# Mutating a nanobody against a RES domain-containing protein

The target is a RES domain-containing protein: MKLFRIGSSGPTWKPDDMTGAGAAAAPGRWNRPGEKVIYAAQTLAMAVLETAAHIDDGGLPLNKYVIEIDVPDDLWLGRTIVDPADLGGGWDAIPHGLASIEAGSGWYVGASSAIIELPSVIVPEERIVLINAQHADAARITTKVTRRYQYNLLFRHK

The starting nanobody, numbered sequentially along its chain: EVQLVESGGGLVQAGGSLRLFCAASGFTVSDYASAWLRQAPGKRREWVALITPGFIRLAAKSVKDRFTISRDNAKNTVSLQMNSLKPEDTAIYFCAKAEGEGQPGYDSWGQGTQVTVSS

Backbone model:
Amino acid sequence: MKLFRIGSSGPTWKPDDMTGAGAAAAPGRWNRPGEKVIYAAQTLAMAVLETAAHIDDGGLPLNKYVIEIDVPDDLWLGRTIVDPADLGGGWDAIPHGLASIEAGSGWYVGASSAIIELPSVIVPEERIVLINAQHADAARITTKVTRRYQYNLLFRHK
Amino acid sequence: EVQLVESGGGLVQAGGSLRLFCAASGFTVSDYASAWLRQAPGKRREWVALITPGFIRLAAKSVKDRFTISRDNAKNTVSLQMNSLKPEDTAIYFCAKAEGEGQPGYDSWGQGTQVTVSS
């Protein structure tokens, strides 16, 4: 199974870092501080949109890369799947609240599967994917930086 | 001392139902995620279902529409309702307490209860 992520480079880390340290330091909708997870999508277009949703008036994002994530078939088949019906009200709140955080954190601390599939707030017909970097099987998941990604002026809101 | 004691296992025919119970002592079940895991003969232990402090329920894909985890805070118990049972559900079922400090995994387990599903 192939997943996609838009990754960033920095002075001390690679754009395909699979430690989950970024999300642990700056949590998303589905994880608590200190929880080492990787946010991804099943399509490159979805990965681009999920990242683009955070573009602000400060300029277009720089130092972005397309990351392909290769998940062994057995880990993908063993993934946890969460539908909106499994979540309490407010899972799609902006800003995010406890319903989405509890679902992601529960999966993470339970170490149930390496992969969880969750509903997208941005495109409700689509899914996002989290990887538990601390799961025993995470080492079997591999990555490849395929190219730079430049957000162009079509993503700017005037 | 943290203790988890499972009960309610037994023999049931395929298509039947069974409810497992887990009595917890030495901790408050509402403070931690609680889970059911199972181990069939010759297989690795696998996760079945989990309930969070805020009552979010997660289940393994293979049991999602058949098994429901629940928690009774007043009795300090966790339960698993198992419906539409299949022979492949035959296993020892364990209750477990998740760690509460941002580390994945379980720090306490019960001794398990046997569930046997006949065809």

Every structure here, and every verdict on whether binding rises, falls or holds, comes from computation rather than measurement.

## Step 1: G54H, I56L, G102W

Is the nanobody carrying G54H, I56L and G102W worth synthesizing if we want tighter binding?

Prediction: No, it probably binds far worse. In the starting CDR2, the G54 backbone hydrogen-bonds to target E102 and I56 rests on target A103. In CDR3, G102 grazes target Y108. The variant cannot be placed reliably. Tryptophan may be too bulky here, but any of these mutations could be responsible.

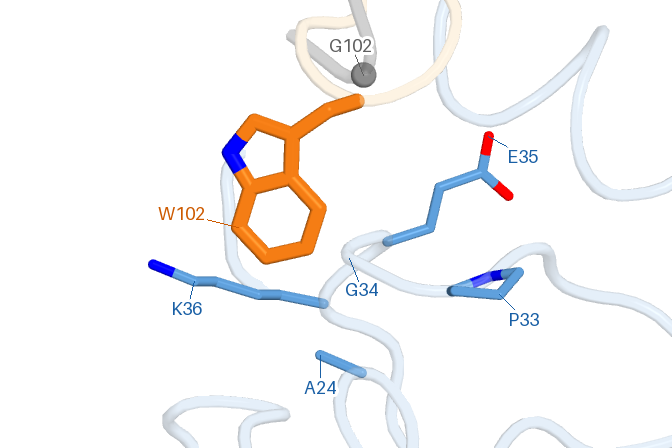
G102W, with the variant overlaid on the earlier pose, shows the old side chain in gray, the new in orange, and target A24, P33, G34, E35 and K36 in blue. The close-ups each come from a single predicted structure, whose polar contacts are dashed; the text follows the consensus of the predictions, so the two can differ.

## Step 2: L58I

Will L58I let the starting binder engage the target more strongly?

Prediction: No, much less strongly. L58 in CDR2 lies against target W107, and with isoleucine no convincing complex emerges. Both side chains are hydrophobic and equal in size, so shape probably matters: isoleucine branches closer to the backbone.

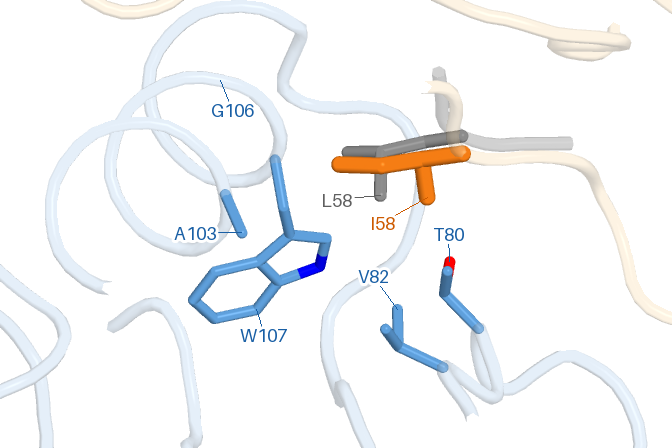
L58I is shown with target T80, V82, A103, G106 and W107.

## Step 3: G100M

Should we expect G100M to leave binding intact, or change it?

Prediction: Change it, much for the better. G100 in CDR3 makes no lasting contact, whereas M100 packs against target S105 and hydrogen-bonds to it through its own backbone. The long, flexible side chain plausibly covers surface that glycine leaves bare. We carry G100M forward.

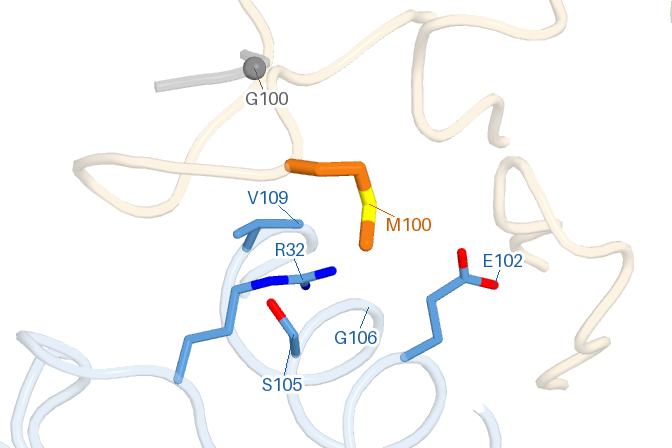
G100M, with the old binder overlaid on the new pose, appears among target R32, E102, S105, G106 and V109.

## Step 4: L50T, P104K, Y106G

Is the best design so far improved by L50T, P104K and Y106G?

Prediction: It appears not; binding worsens sharply. Beforehand, L50 in CDR2 covers target G106. In CDR3, P104 nestles against target Y108, V109, A111 and Q134, while Y106 lies on target G110 and hydrogen-bonds to its backbone. The variant has no dependable pose. Lost nonpolar packing is a likely cause, though we cannot separate the mutations.

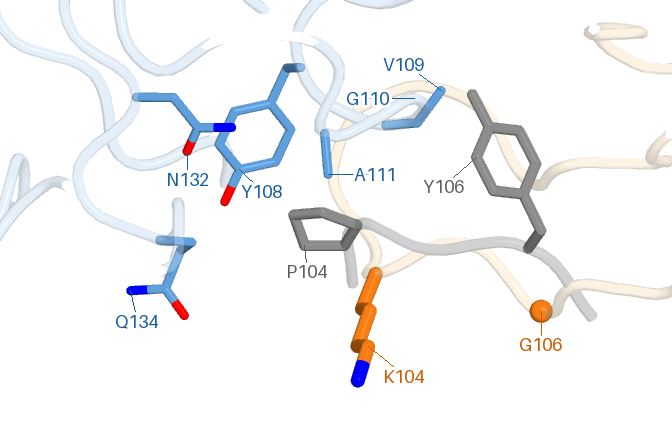
P104K and Y106G, overlaid on the earlier pose, appear with target Y108, V109, G110, A111, N132 and Q134.

## Step 5: M100E

Is M100E worth making for tighter binding?

Prediction: No, it probably binds far worse. Methionine's packing and backbone hydrogen bond with target S105 disappear, and glutamate finds no stable partner. A carboxylate is costly to bury, and nearby target E102 may repel it. We keep M100.

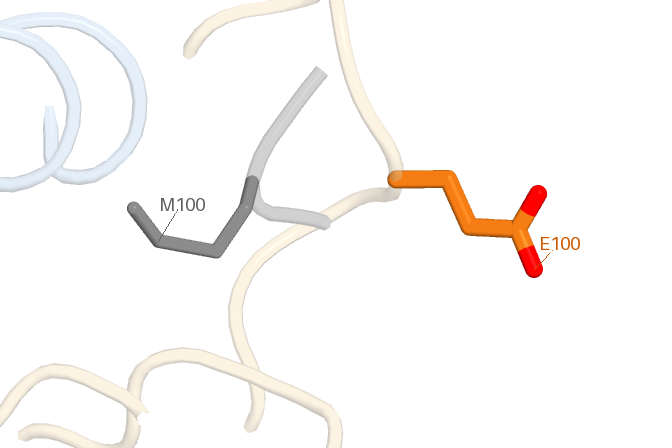
M100E is shown with the old binder overlaid on the new pose.

## Step 6: R57K

Will R57K make the binder hold the target more strongly?

Prediction: No, about as strongly. R57 in CDR2 only brushes target D86. Lysine keeps the positive charge but makes no persistent contact, and binder L58 loses touch with target G106. Position 57 seems peripheral, and the best design so far stands.

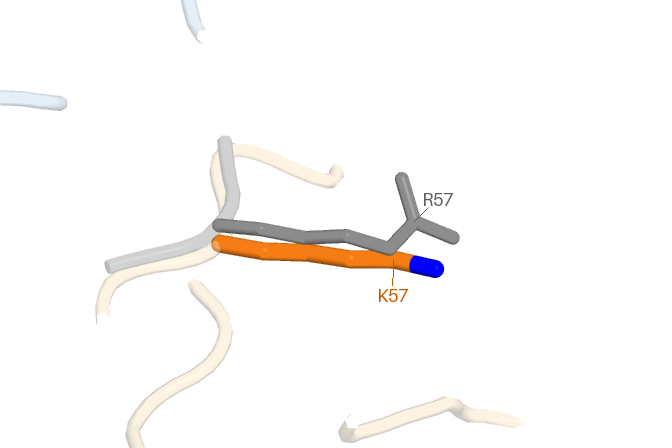
R57K is shown in close-up.

## Step 7: A33L

Does A33L leave binding as it is, or change it?

Prediction: It changes it for the better. A33 in CDR1 scarcely reaches target V109, while leucine packs against both G106 and V109 on the target helix. The added hydrophobic contact seems to outweigh binder L58 slipping off target G106. A33L joins G100M.

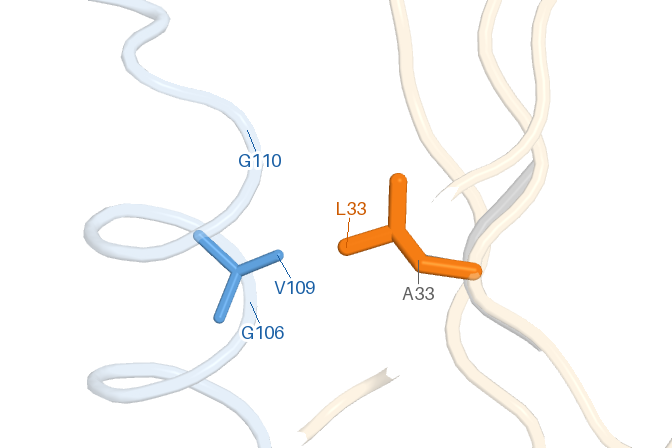
A33L is shown beside target G106, V109 and G110.

## Step 8: F55G, R57K, E101P

Do F55G, R57K and E101P together improve this binder?

Prediction: It appears so. In CDR2, positions 55 and 57 skim target E102 and D86, respectively, both before and after. In CDR3, E101 has no steady partner, but P101 rests against target R32.

Elsewhere, binder L33 and L50 gain contact with target G110, and framework W47 with target A111, while binder P104 lets go of target V109 and Q134. Proline may stiffen the loop helpfully, but no variant isolates it. All three mutations are carried forward.

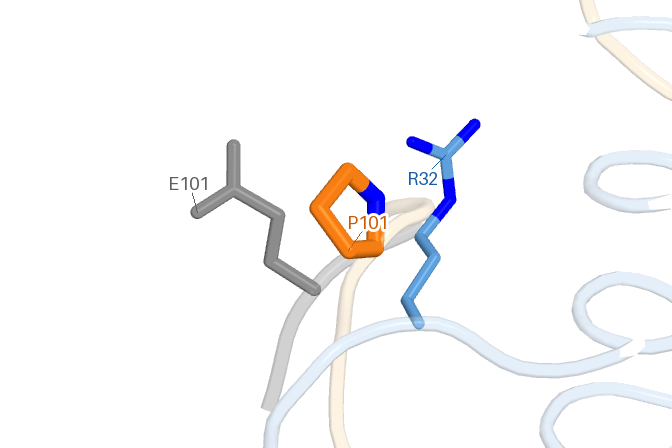
E101P is shown beside target R32.

## Step 9: E99I

If tighter binding is the goal, does E99I merit synthesis?

Prediction: Probably not; binding looks unchanged. Either residue at this CDR3 position only grazes target V109, which may be why removing the charge matters little. Binder L58 gains contact with target V82, while binder M100 loses target G106. We keep E99.

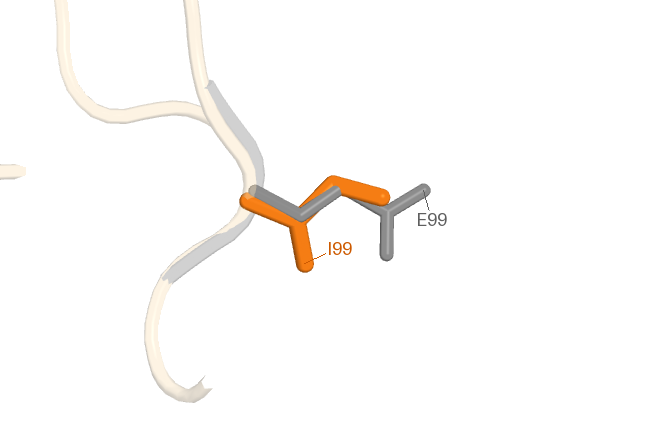
E99I is shown in close-up.

## Step 10: G54R

Will G54R let the binder engage more strongly?

Prediction: No, about as strongly. Arginine preserves the backbone hydrogen bond to target E102 and adds packing against target L98 and E102, while binder I56 loses target L87. A large side chain can apparently fit here, yet extra contact need not bring a gain. G54 stays.

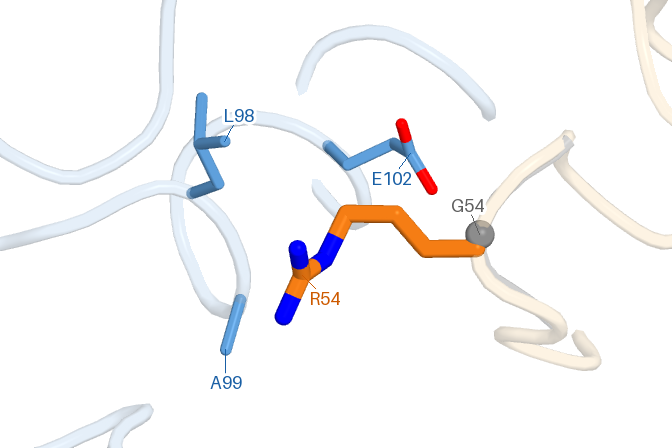
G54R is shown with target L98, A99 and E102.

## Step 11: L33Y, L50N, M100H

Should we expect L33Y, L50N and M100H to preserve binding, or change it?

Prediction: Change it, much for the worse. In the best design so far, these binder positions converge on target G106. Both leucines also reach target G110, L33 meets target V109, and M100 spans target E102, S105 and V109. The variant cannot be positioned with confidence. More polar, differently shaped side chains probably disrupt this snug cluster, though their individual shares are unknown.

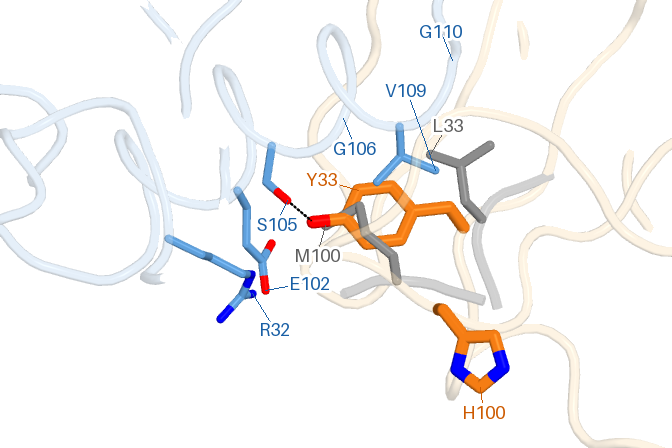
L33Y and M100H appear with target R32, E102, S105, G106, V109 and G110.

## Step 12: E99T

Is the binder improved by E99T?

Prediction: It appears not; little changes. Threonine, like glutamate, sits at the fringe of target V109. Charged, hydrophobic and small polar residues fare alike here, suggesting that this side chain contributes little. E99 remains.

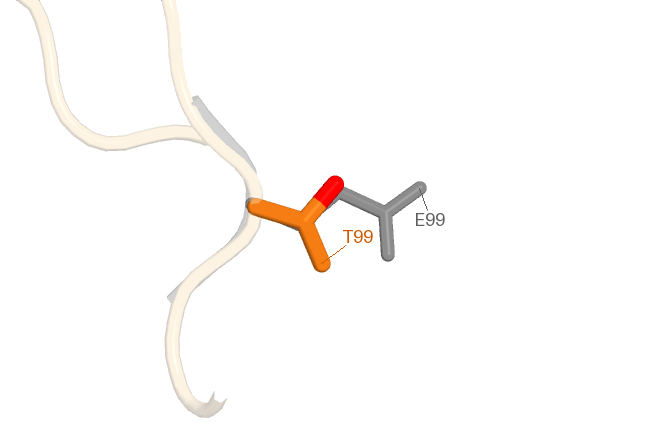
E99T is shown in close-up.

## Step 13: T52R

Is T52R worth synthesizing for a tighter grip?

Prediction: No, it probably binds far worse. T52 in CDR2 hydrogen-bonds to target E102 and packs against it, and the arginine variant yields no trustworthy pose. A positive charge beside glutamate sounds attractive, but there is probably too little room for so long a side chain.

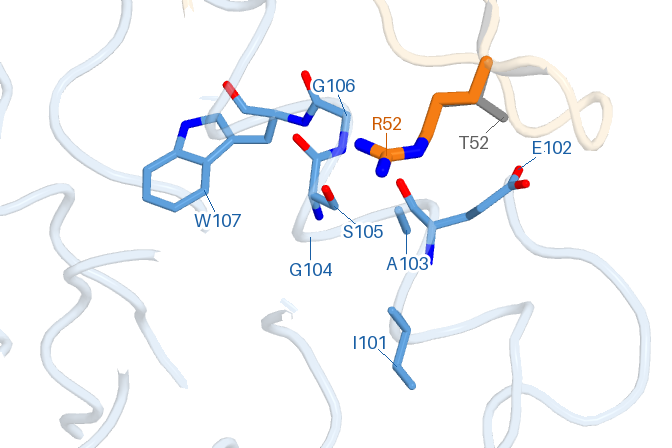
T52R, overlaid on the earlier pose, appears with target I101 through W107.

## Step 14: G102S

Will G102S strengthen the binder's hold?

Prediction: No, it holds about as strongly. Glycine and serine both make only glancing contact with target Y108 and V109, although binder L33 loses target G110. This part of CDR3 seems to accept a small side chain without benefiting. We keep G102.

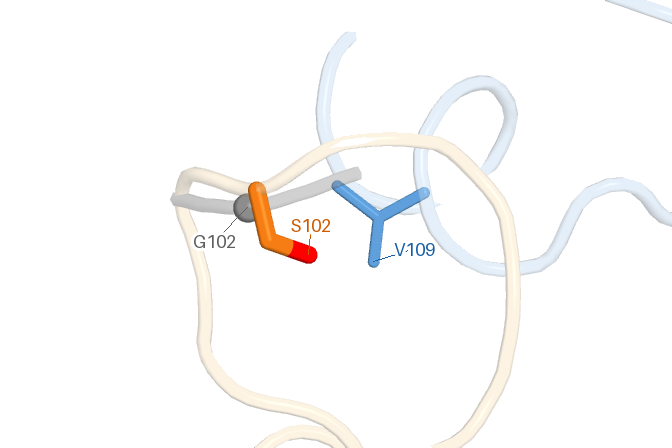
G102S is shown beside target V109.

## Step 15: T52I, G54A, G105L

Do T52I, G54A and G105L leave binding intact, or change it?

Prediction: They change it, greatly for the worse. I52 still touches target E102 but lacks threonine's hydrogen-bonding hydroxyl, and A54 loses the backbone bond to that same glutamate. In CDR3, L105 gives up glycine's backbone-to-backbone hydrogen bond with target V109. Binder W47, L50 and I56 also lose target A111, G106 and L87, respectively. The missing hydrogen bonds plausibly explain the drop, without singling out one mutation.

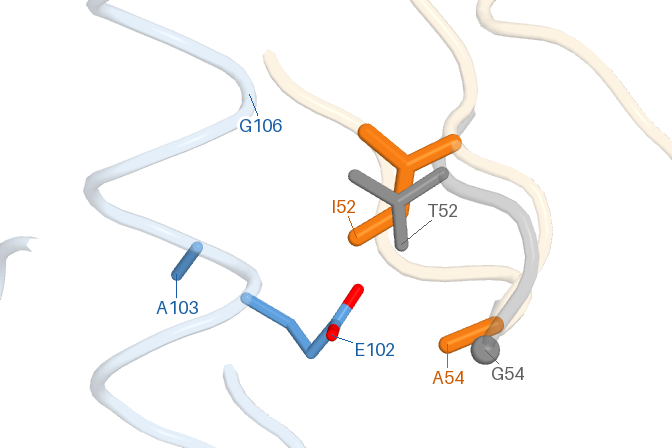
T52I and G54A are shown with target E102, A103 and G106.

## What does this target want from a binder?

The best design overall carries A33L, F55G, R57K, G100M and E101P, and is predicted to bind far better than the start: EVQLVESGGGLVQAGGSLRLFCAASGFTVSDYLSAWLRQAPGKRREWVALITPGGIKLAAKSVKDRFTISRDNAKNTVSLQMNSLKPEDTAIYFCAKAEMPGQPGYDSWGQGTQVTVSS

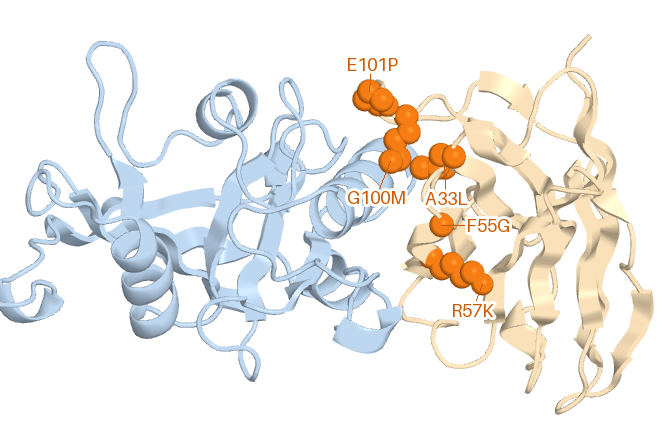
The final complex shows the target in pale blue and the binder in pale orange, with side chains that differ from the start as orange spheres.

In this confidently modelled complex, the predictions favor nonpolar side chains around the target helix running through E102 to G110. Binder L33, L50 and M100 cluster over target G106, with binder L58 against target W107 and binder I56 against target L87 and A103. The evidence from single mutations is clearest for methionine at 100 and leucine at 33 and 58. Binder P101 and P104 add packing on target R32 and Y108, though both are tested only in combination.

The predictions also favor keeping the hydrogen bonds: binder T52 and the G54 backbone to target E102, and the binder's G105 backbone and Y106 to the target backbone at V109 and G110. In the framework, K64 forms salt bridges with target D83 and D86, and W47 and K61 add packing, but none of these is varied.

Single substitutions at binder 54, 57, 99 and 102 make little predicted difference. The changes to avoid are glutamate at 100, arginine at 52, isoleucine at 58, and combinations that make the nonpolar cluster polar or strip away the hydrogen bonds beside it.